A nanobody against a YbaB/EbfC family protein from Nocardia

The target was a YbaB/EbfC family nucleoid-associated protein from Nocardia, possibly one domain of it. Its site comprised two strands, the acidic turn between them and a neighbouring helix. All structures and binding effects described here came from computation, not experiment.

Target sequence: MVITGEPARTDEMLLEQVDTLLMAFGVRRERMRELLDDLDRLRVEAVSDDGLVRVVVDADGAVVRTEVGAAALTGPSEALGAAFTEAAREAAAAARGRCAELLALLGSHVPVAGAEAALR

Starting nanobody (VHH): QVQLQESGGGLVQPGGSLRLSCAASGSTFYIFRMGWYRQAPGKQRELVAAIKNNGTTKYADSVKGRFTISRDNAKNTVYLQMNSLKPEDTAVYYCTARDFLYPSDYWGQGTQVTVSS

Predicted structure:
């Protein structure tokens, strides 16, 4: 196809803009995939201050592991329950912080200008 | 066993800054909390700052806004950045570590910080 000039675009110019847009989408998709992988692997721990309970949560704050120190098994059950609650709440709060950090990195480096340039 | 090695103390004028370091070695896998206590002459030892493995921090009210505790990527070294130092900050600063599997506190030998004109 021979491209002839128009006031708006030529066929060759349009194809170049489409190619630029597809490359920009490819970069954005790869960055999103990396983010999702980081979130899927995210594990955040907390140990109660008395050292009786360790809790590990995932990115959603869901508990994926609990460890109880031997000393906890000889103490009152109320202290164990309080230690678990403390550790679980702390781990979930820390996980929210880690998620916020990861999302902030995505937001600060997402190049929207490249996609807009392709559409111009 | 865990060994704690402190460094970074010294003499500084009021308003100055110092950065303390503490490196943990030995059986450190289960250390979940590291921090700093200080003891001024004639006073009881008091908590200054602590940091857990997950980054959670705790500070004494007297140092909030002036001191910052942090840890490096290896998770075996903690730092205490002390800014806007005052004569009342003069003390021996001790690094501490707390173990999960065997709840006990480990203590360093201490490093002197002196703030005077």
């Amino acid at each position: 196809m021979v491209i002839t000039g128009e006031p708006a675009r030529t066929d060759e110019m349009l194809l170049e803009q489409v190619d630029t847009l597809l490359m920009a989408f490819g970069v954005r998709r790869e960055r999103m995939r990396e983010l999702l992988d980081d979130l899927d692997r995210l594990r955040v721990e907390a140990v109660s201050d008395d050292g009786l309970v360790r809790v590990v949560v995932d990115a959603d704050g869901a508990v994926v592991r609990t460890e109880v120190g031997a000393a906890a098994l000889t103490g009152p059950s109320e202290a164990l329950g309080a230690a678990f609650t403390e550790a679980a709440r702390e781990a979930a709060a820390a996980a929210r912080g880690r998620c916020a950090e990861l999302l902030a990195l995505l937001g600060s480096h997402v190049p929207v200008a490249g996609a807009e340039a392709a559409l111009r | 066993q865990v060994q704690l090695q402190e460094s970074g103390g010294g003499l500084v004028q009021p308003g100055g800054s110092l950065r303390l370091s503490c490196a943990a070695s030995g059986s450190t896998f289960y250390i979940f909390r590291m921090g700093w206590y200080r003891q001024a002459p004639g006073k009881q030892r008091e908590l200054v700052a602590a940091i857990k493995n997950n980054g959670t921090t705790k500070y004494a009210d007297s140092v909030k806004g002036r001191f910052t505790i942090s840890r490096d990527n290896a998770k075996n070294t903690v730092y205490l950045q002390m800014n806007s130092l005052k004569p009342e900050d003069t003390a021996v600063y001790y690094c501490t570590a707390r173990d999960f599997l065997y709840p006990s506190d480990y203590w360093g030998q201490g490093t002197q910080v002196t703030v005077s004109s």

Residues were numbered sequentially along each chain, without an antibody numbering scheme. Initially, binder Phe32 (CDR1) and Phe100 (CDR3) lay against target Val47 and Gly51, while CDR2 made polar contacts with target Glu45, Asp49 and Glu90. Each mutant was made from, and compared with, the current lead, beginning with this nanobody.

Mutant 1. The binder with N54T (CDR2) and R98N (CDR3) was predicted to bind more avidly than the starting design and became the current lead. Thr54 kept the hydrogen bond to target Glu90 and traded contact with Glu45 for packing on Ala46, which may suit its methyl group. Asn98 lacked the arginine's bond to the target Asp49 backbone, but binder Arg33 took up that role. Neither edit could be credited alone.

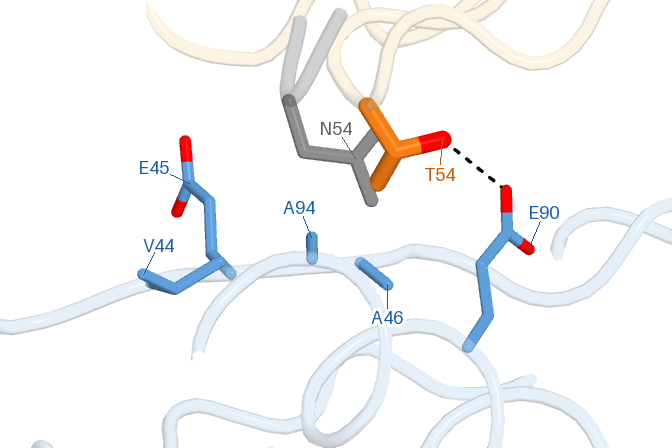
N54T near target Glu45, Ala46, Glu90 and Ala94, with the old side chain gray, the new one orange and target residues blue. Throughout, dashed lines are the polar contacts of just the one model drawn; the text counts only contacts that most of the models share.

Mutant 2. In the model, T56K (CDR2) appeared to boost binding, and it was retained. The threonine had hydrogen-bonded to target Glu90; the lysine packed on it and formed salt bridges with Asp49 and Glu86. A long, cationic side chain plausibly suited this acidic patch, although binder Arg33 lost its own salt bridge to target Asp49.

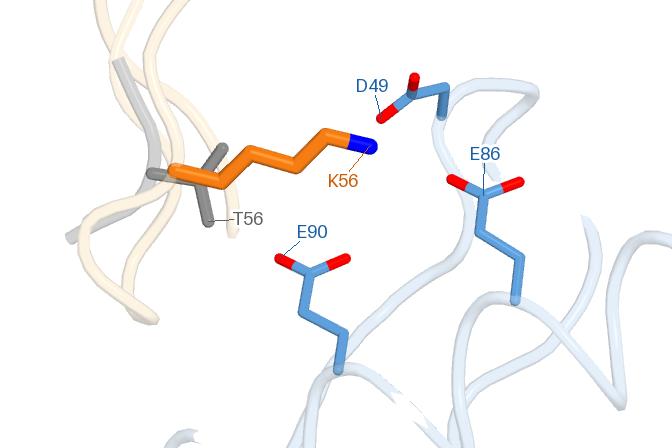
T56K with target Asp49, Glu86 and Glu90.

Mutant 3. Together, Y30D (CDR1), K52Y (CDR2) and F100I (CDR3) seemed to hurt predicted binding severely and were discarded. No reliable complex emerged. Binder Tyr30 had only grazed the target, but Lys52 had paired with target Asp49, Glu86 and Glu90, and Phe100 had covered both strands. Losing either the charge or that ring could have contributed.

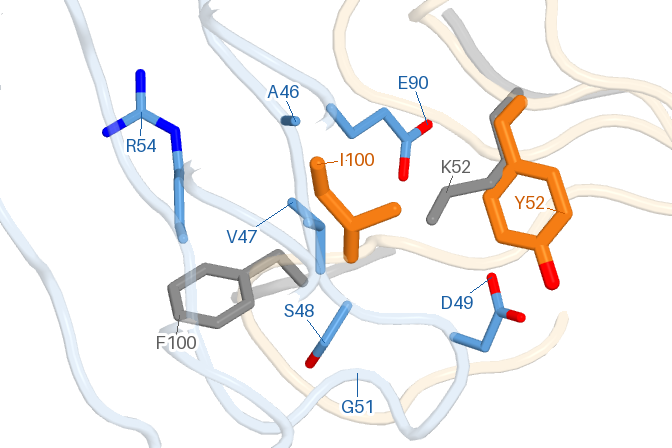
F100I and K52Y, laid onto the earlier design's pose, near target Val47, Asp49, Arg54 and Glu90.

Mutant 4. Applied to the current lead, Y102T (CDR3) was computed to be roughly binding-neutral and was not kept. Neither side chain touched the target persistently, which probably explained the indifference.

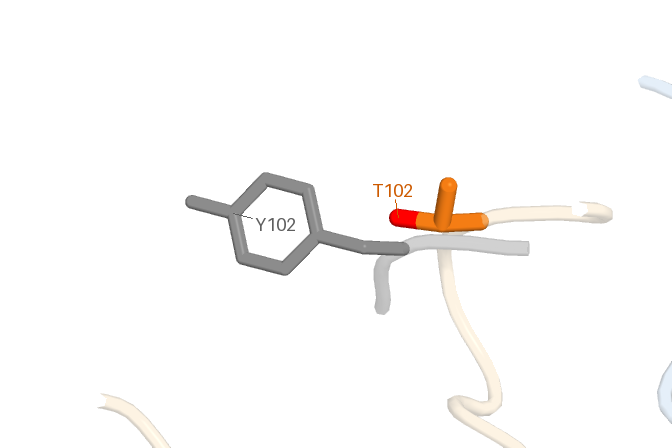
Y102T, with no target residue close enough to be drawn.

Mutant 5. The binder with F100L was expected to bind far less avidly, leaving the current lead unchanged. The phenylalanine had packed on target Val47, Gly51, Val53, Arg54 and Glu67, whereas leucine reached only Val47. The pose shifted, and new contacts with target Glu45 and Glu67 did not compensate. Hydrophobicity without a broad, flat ring was apparently insufficient.

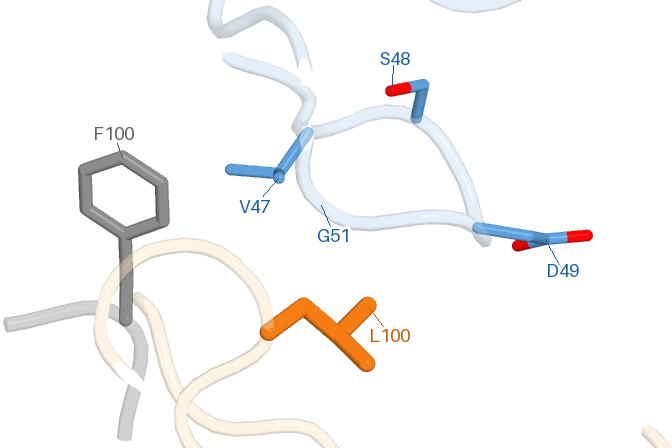
F100L near target Val47, Asp49 and Gly51, with the old binder laid onto the new pose.

Mutant 6. Y30N and F32Y (CDR1), combined with T54A, appeared to compromise modelled binding and were not adopted. Asn30 gained a hydrogen bond to target Arg54, and Tyr32 still lay on Val47. Ala54, however, retained only target Ala46, giving up Ala94 and the bond to Glu90. That loss was a plausible cause, though it was not isolated.

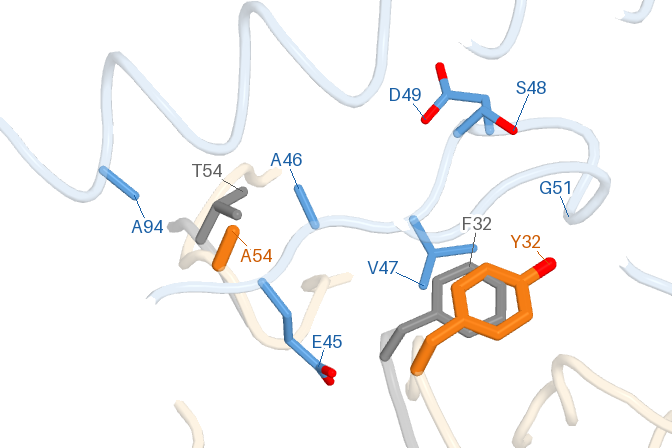
T54A and F32Y near target Ala46, Val47, Gly51 and Ala94.

Mutant 7. F29S (CDR1) seemed to help predicted binding and was carried forward. The phenylalanine had only brushed target Glu45 and Arg54, and the serine just brushed Glu45, so direct contacts did not explain the gain. Binder Arg33 regained its salt bridge to target Asp49, suggesting an indirect effect on the loop.

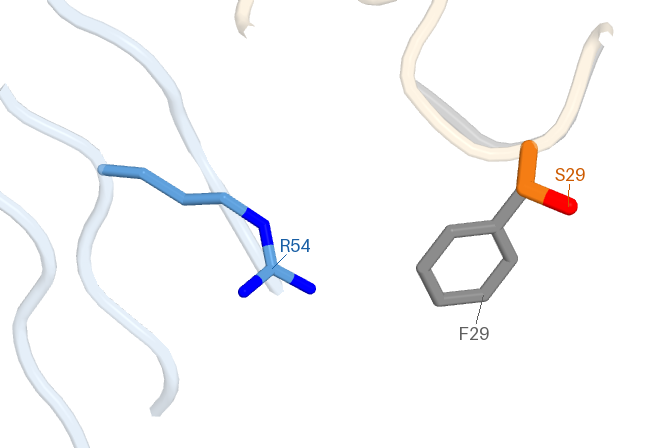
F29S with target Arg54.

Mutant 8. Applied together, F32M and F100M strongly disfavored computed binding and were dropped. Both rings had rested on target Val47 and Gly51, and without them the model found no dependable binding arrangement. Flexible methionines may have been poor substitutes for rigid aromatic faces.

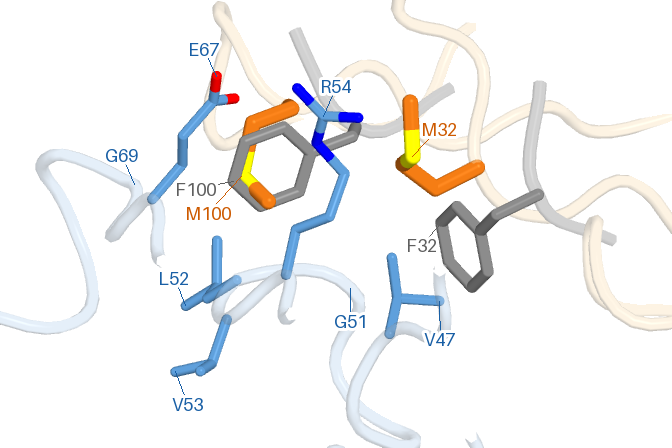
F100M and F32M near target Val47, Gly51, Arg54 and Glu67.

Mutant 9. The binder with T54Y was predicted to bind less avidly and was set aside. Tyrosine packed on target Val44 and Ala94 but lost the threonine's contact with Ala46 and its hydrogen bond to Glu90. The ring was probably too large to sit where threonine had, between strand and helix.

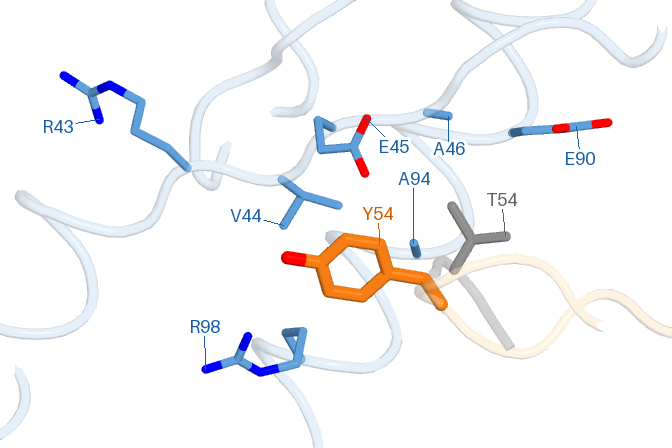
T54Y near target Val44, Ala46, Glu90 and Ala94.

Mutant 10. F100I alone appeared to compromise predicted binding severely and was rejected. The phenylalanine had spread from target Val47 to Gly69, whereas the isoleucine mutant could not be placed with confidence. A short, branched side chain presumably could not cover that surface. This edit could by itself have accounted for mutant 3.

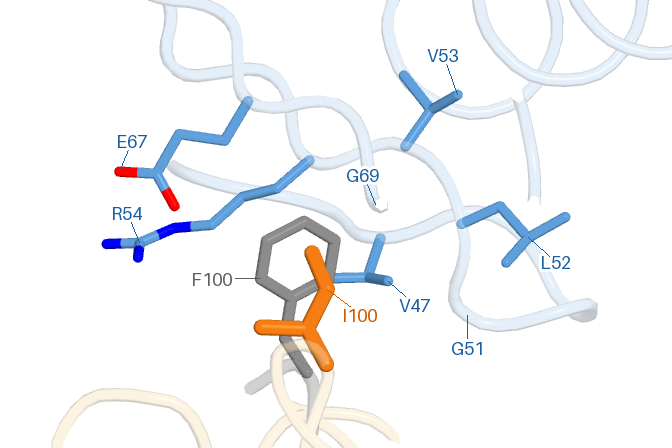
F100I near target Val47, Gly51, Val53, Arg54 and Gly69.

Mutant 11. F32D seemed to hurt modelled binding greatly, and the current lead stood. No credible complex was obtained. The edit removed a ring from target Val47 and Gly51 and introduced a carboxylate by an already acidic turn, so lost packing and repulsion could both have mattered.

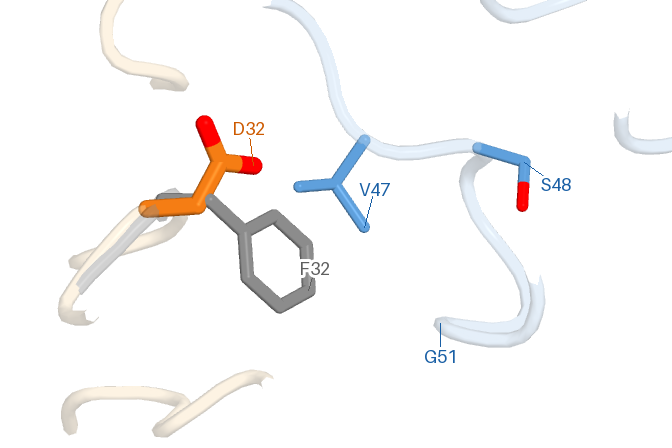
F32D with target Val47, Ser48 and Gly51.

Mutant 12. Applied to the current lead, Y30N with L101P and P103R (both CDR3) favored computed binding, and all three were retained. Pro103 had made no lasting contact, but Arg103 hydrogen-bonded to the target Asp50 backbone and packed on Gly51, Leu52 and Ala71. Asn30 only grazed target Arg54, on which the tyrosine had packed, and Pro101 newly grazed Gly69. The arginine's reach offered the likeliest explanation, although it was not tested alone.

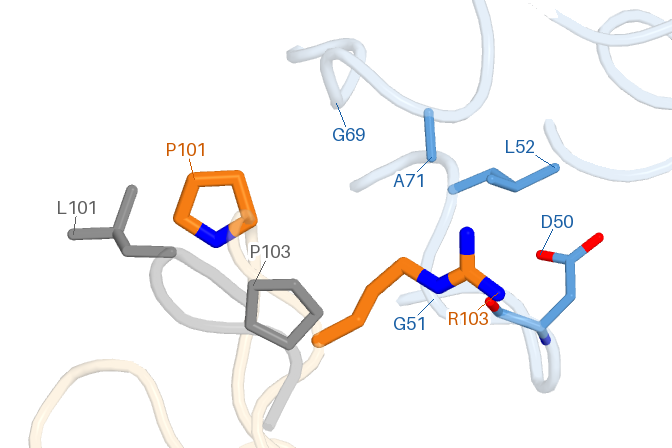
P103R and L101P near target Asp50, Leu52, Gly69 and Ala71.

Mutant 13. The binder with F32W and F100A was expected to bind far less avidly and was discarded. Trp32 kept target Val47 and Gly51 and added Asp49, but Ala100 retained only Val47 from the phenylalanine's broad footprint. A larger ring at binder position 32 apparently could not make up for the missing one.

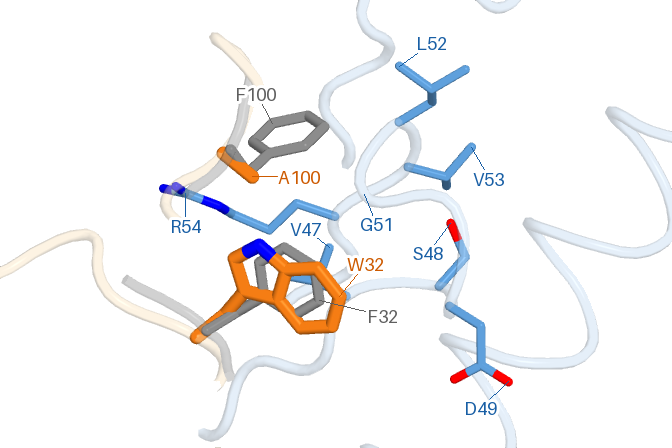
F100A and F32W near target Val47, Asp49, Gly51 and Arg54.

Mutant 14. R33M (CDR1), T54S and R103G together appeared to compromise predicted binding severely and were not kept. Met33 and Gly103 lacked the arginines' hydrogen bonds to the backbone of target Asp49 and Asp50, and Gly103 also lost all packing. Ser54 still bonded to target Glu90 but packed only on Ala46. These losses probably added up, outweighing a new salt bridge from binder Lys58 to target Asp49.

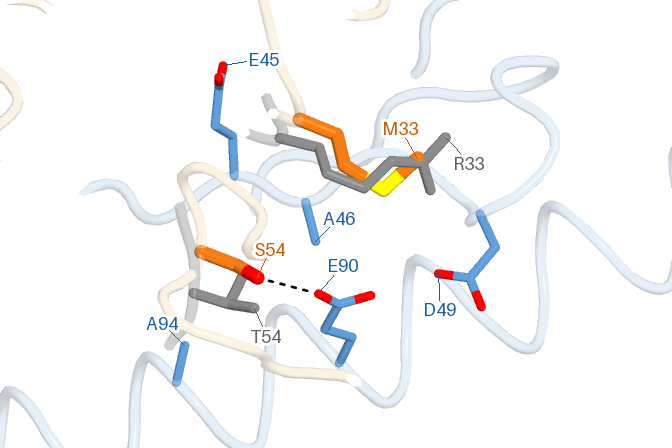
T54S and R33M near target Ala46, Asp49, Glu90 and Ala94.

Mutant 15. The combination of F32D, T54Y and K56Y seemed very harmful to modelled binding and was dropped. It gave no trustworthy pose. The first two edits had each been unfavorable alone, so the cost of removing the salt bridge between binder Lys56 and target Asp49 could not be judged.

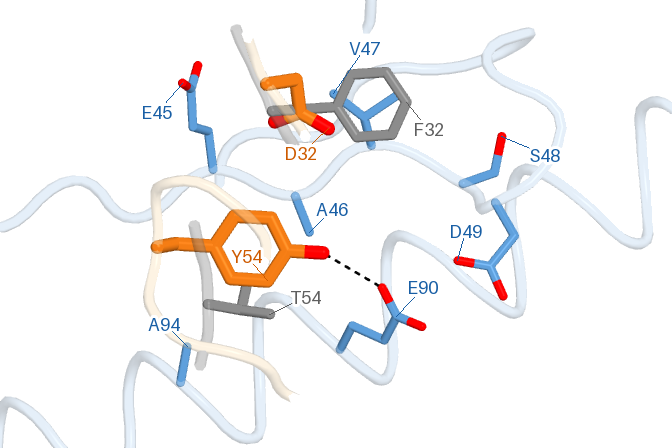
T54Y and F32D near target Ala46, Val47, Asp49 and Glu90.

Mutant 16. Applied to the current lead, F100Y disfavored computed binding and was not adopted. Tyrosine preserved most of the packing and added hydrogen bonds to the backbone of target Glu67 and Gly69, but lost Val53. The penalty was smaller than for leucine or isoleucine, suggesting that the ring suited this surface while the hydroxyl displaced it or was costly to bury.

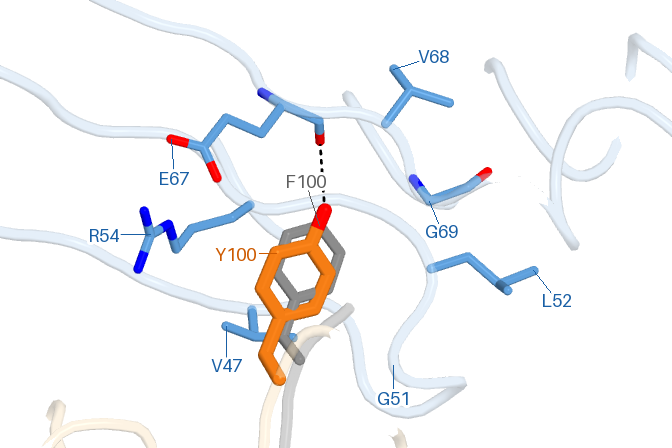
F100Y near target Val47, Arg54, Glu67 and Gly69.

Mutant 17. The binder with N30D and N53Y (CDR2) was predicted to bind less avidly, and the current lead was kept. Asp30 lost a slight contact with target Arg54, and Tyr53 merely packed on Glu45, whose backbone the asparagine had hydrogen-bonded. Binder Phe100 also lost contact with target Leu52. The missing hydrogen bond may have mattered, but the edits were not separated.

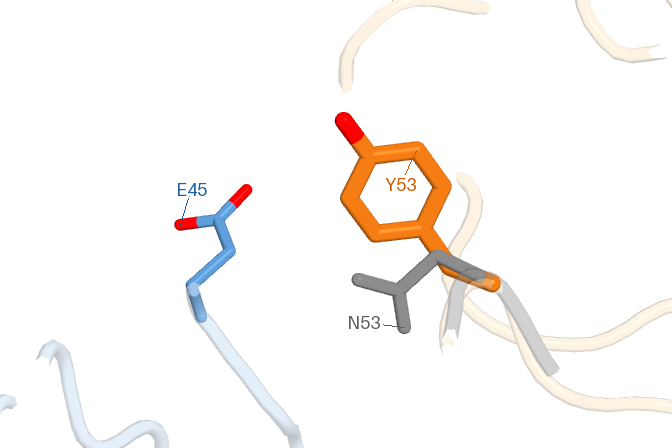
N53Y with target Glu45.

Mutant 18. R33M, K56A and R103G together appeared to compromise modelled binding and were rejected. Both arginines' backbone bonds to the target turn again disappeared, and Ala56 packed on target Glu90 without the lysine's salt bridge to Asp49. Removing three positive charges from an acidic site was a plausible cause. The contacts did not clearly explain why the loss was milder than in mutant 14.

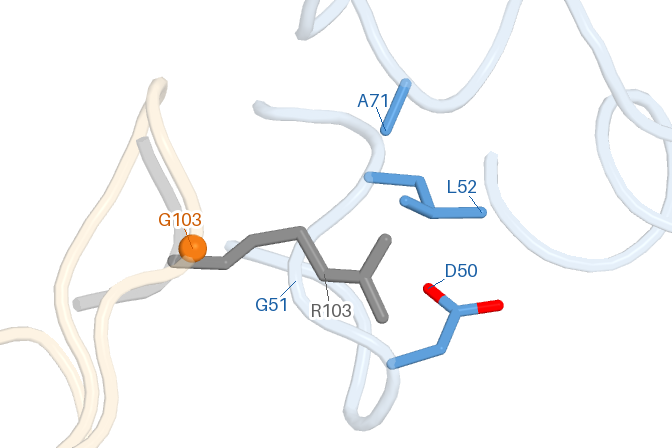
R103G near target Asp50, Gly51, Leu52 and Ala71.

The best design overall was mutant 12, which carried F29S, Y30N, N54T, T56K, R98N, L101P and P103R. It was predicted to bind far better than the starting nanobody, with moderate confidence in the modelled interface.

Final sequence: QVQLQESGGGLVQPGGSLRLSCAASGSTSNIFRMGWYRQAPGKQRELVAAIKNTGKTKYADSVKGRFTISRDNAKNTVYLQMNSLKPEDTAVYYCTANDFPYRSDYWGQGTQVTVSS

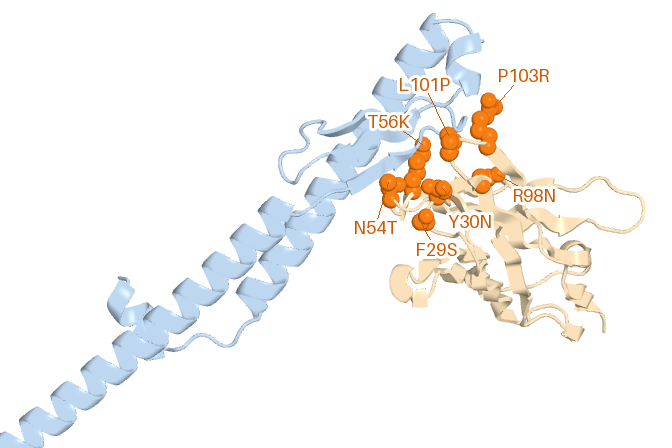
The final complex, with the target pale blue, the binder pale orange and side chains that differ from the start shown as orange spheres.

Overall, the predictions favored two aromatic rings over target Val47 and Gly51, flanked by positive charge. Binder position 100 was best served by phenylalanine, and position 32 also kept its phenylalanine, although only aspartate was tested alone there. Binder Lys52 and Lys56 matched the acidic patch of target Asp49, Glu86 and Glu90, while Arg33 and Arg103 bonded to the backbone of the turn; of these four, only Lys56 was supported by a single edit. Small polar residues suited the strand edge and helix, with binder Asn53 bonding to the target Glu45 backbone and Thr54 to Glu90. The predictions argued against aliphatic residues or tyrosine at binder position 100, an acid at 32, a bulky ring at 54, and stripping positive charges from around the target's acidic turn.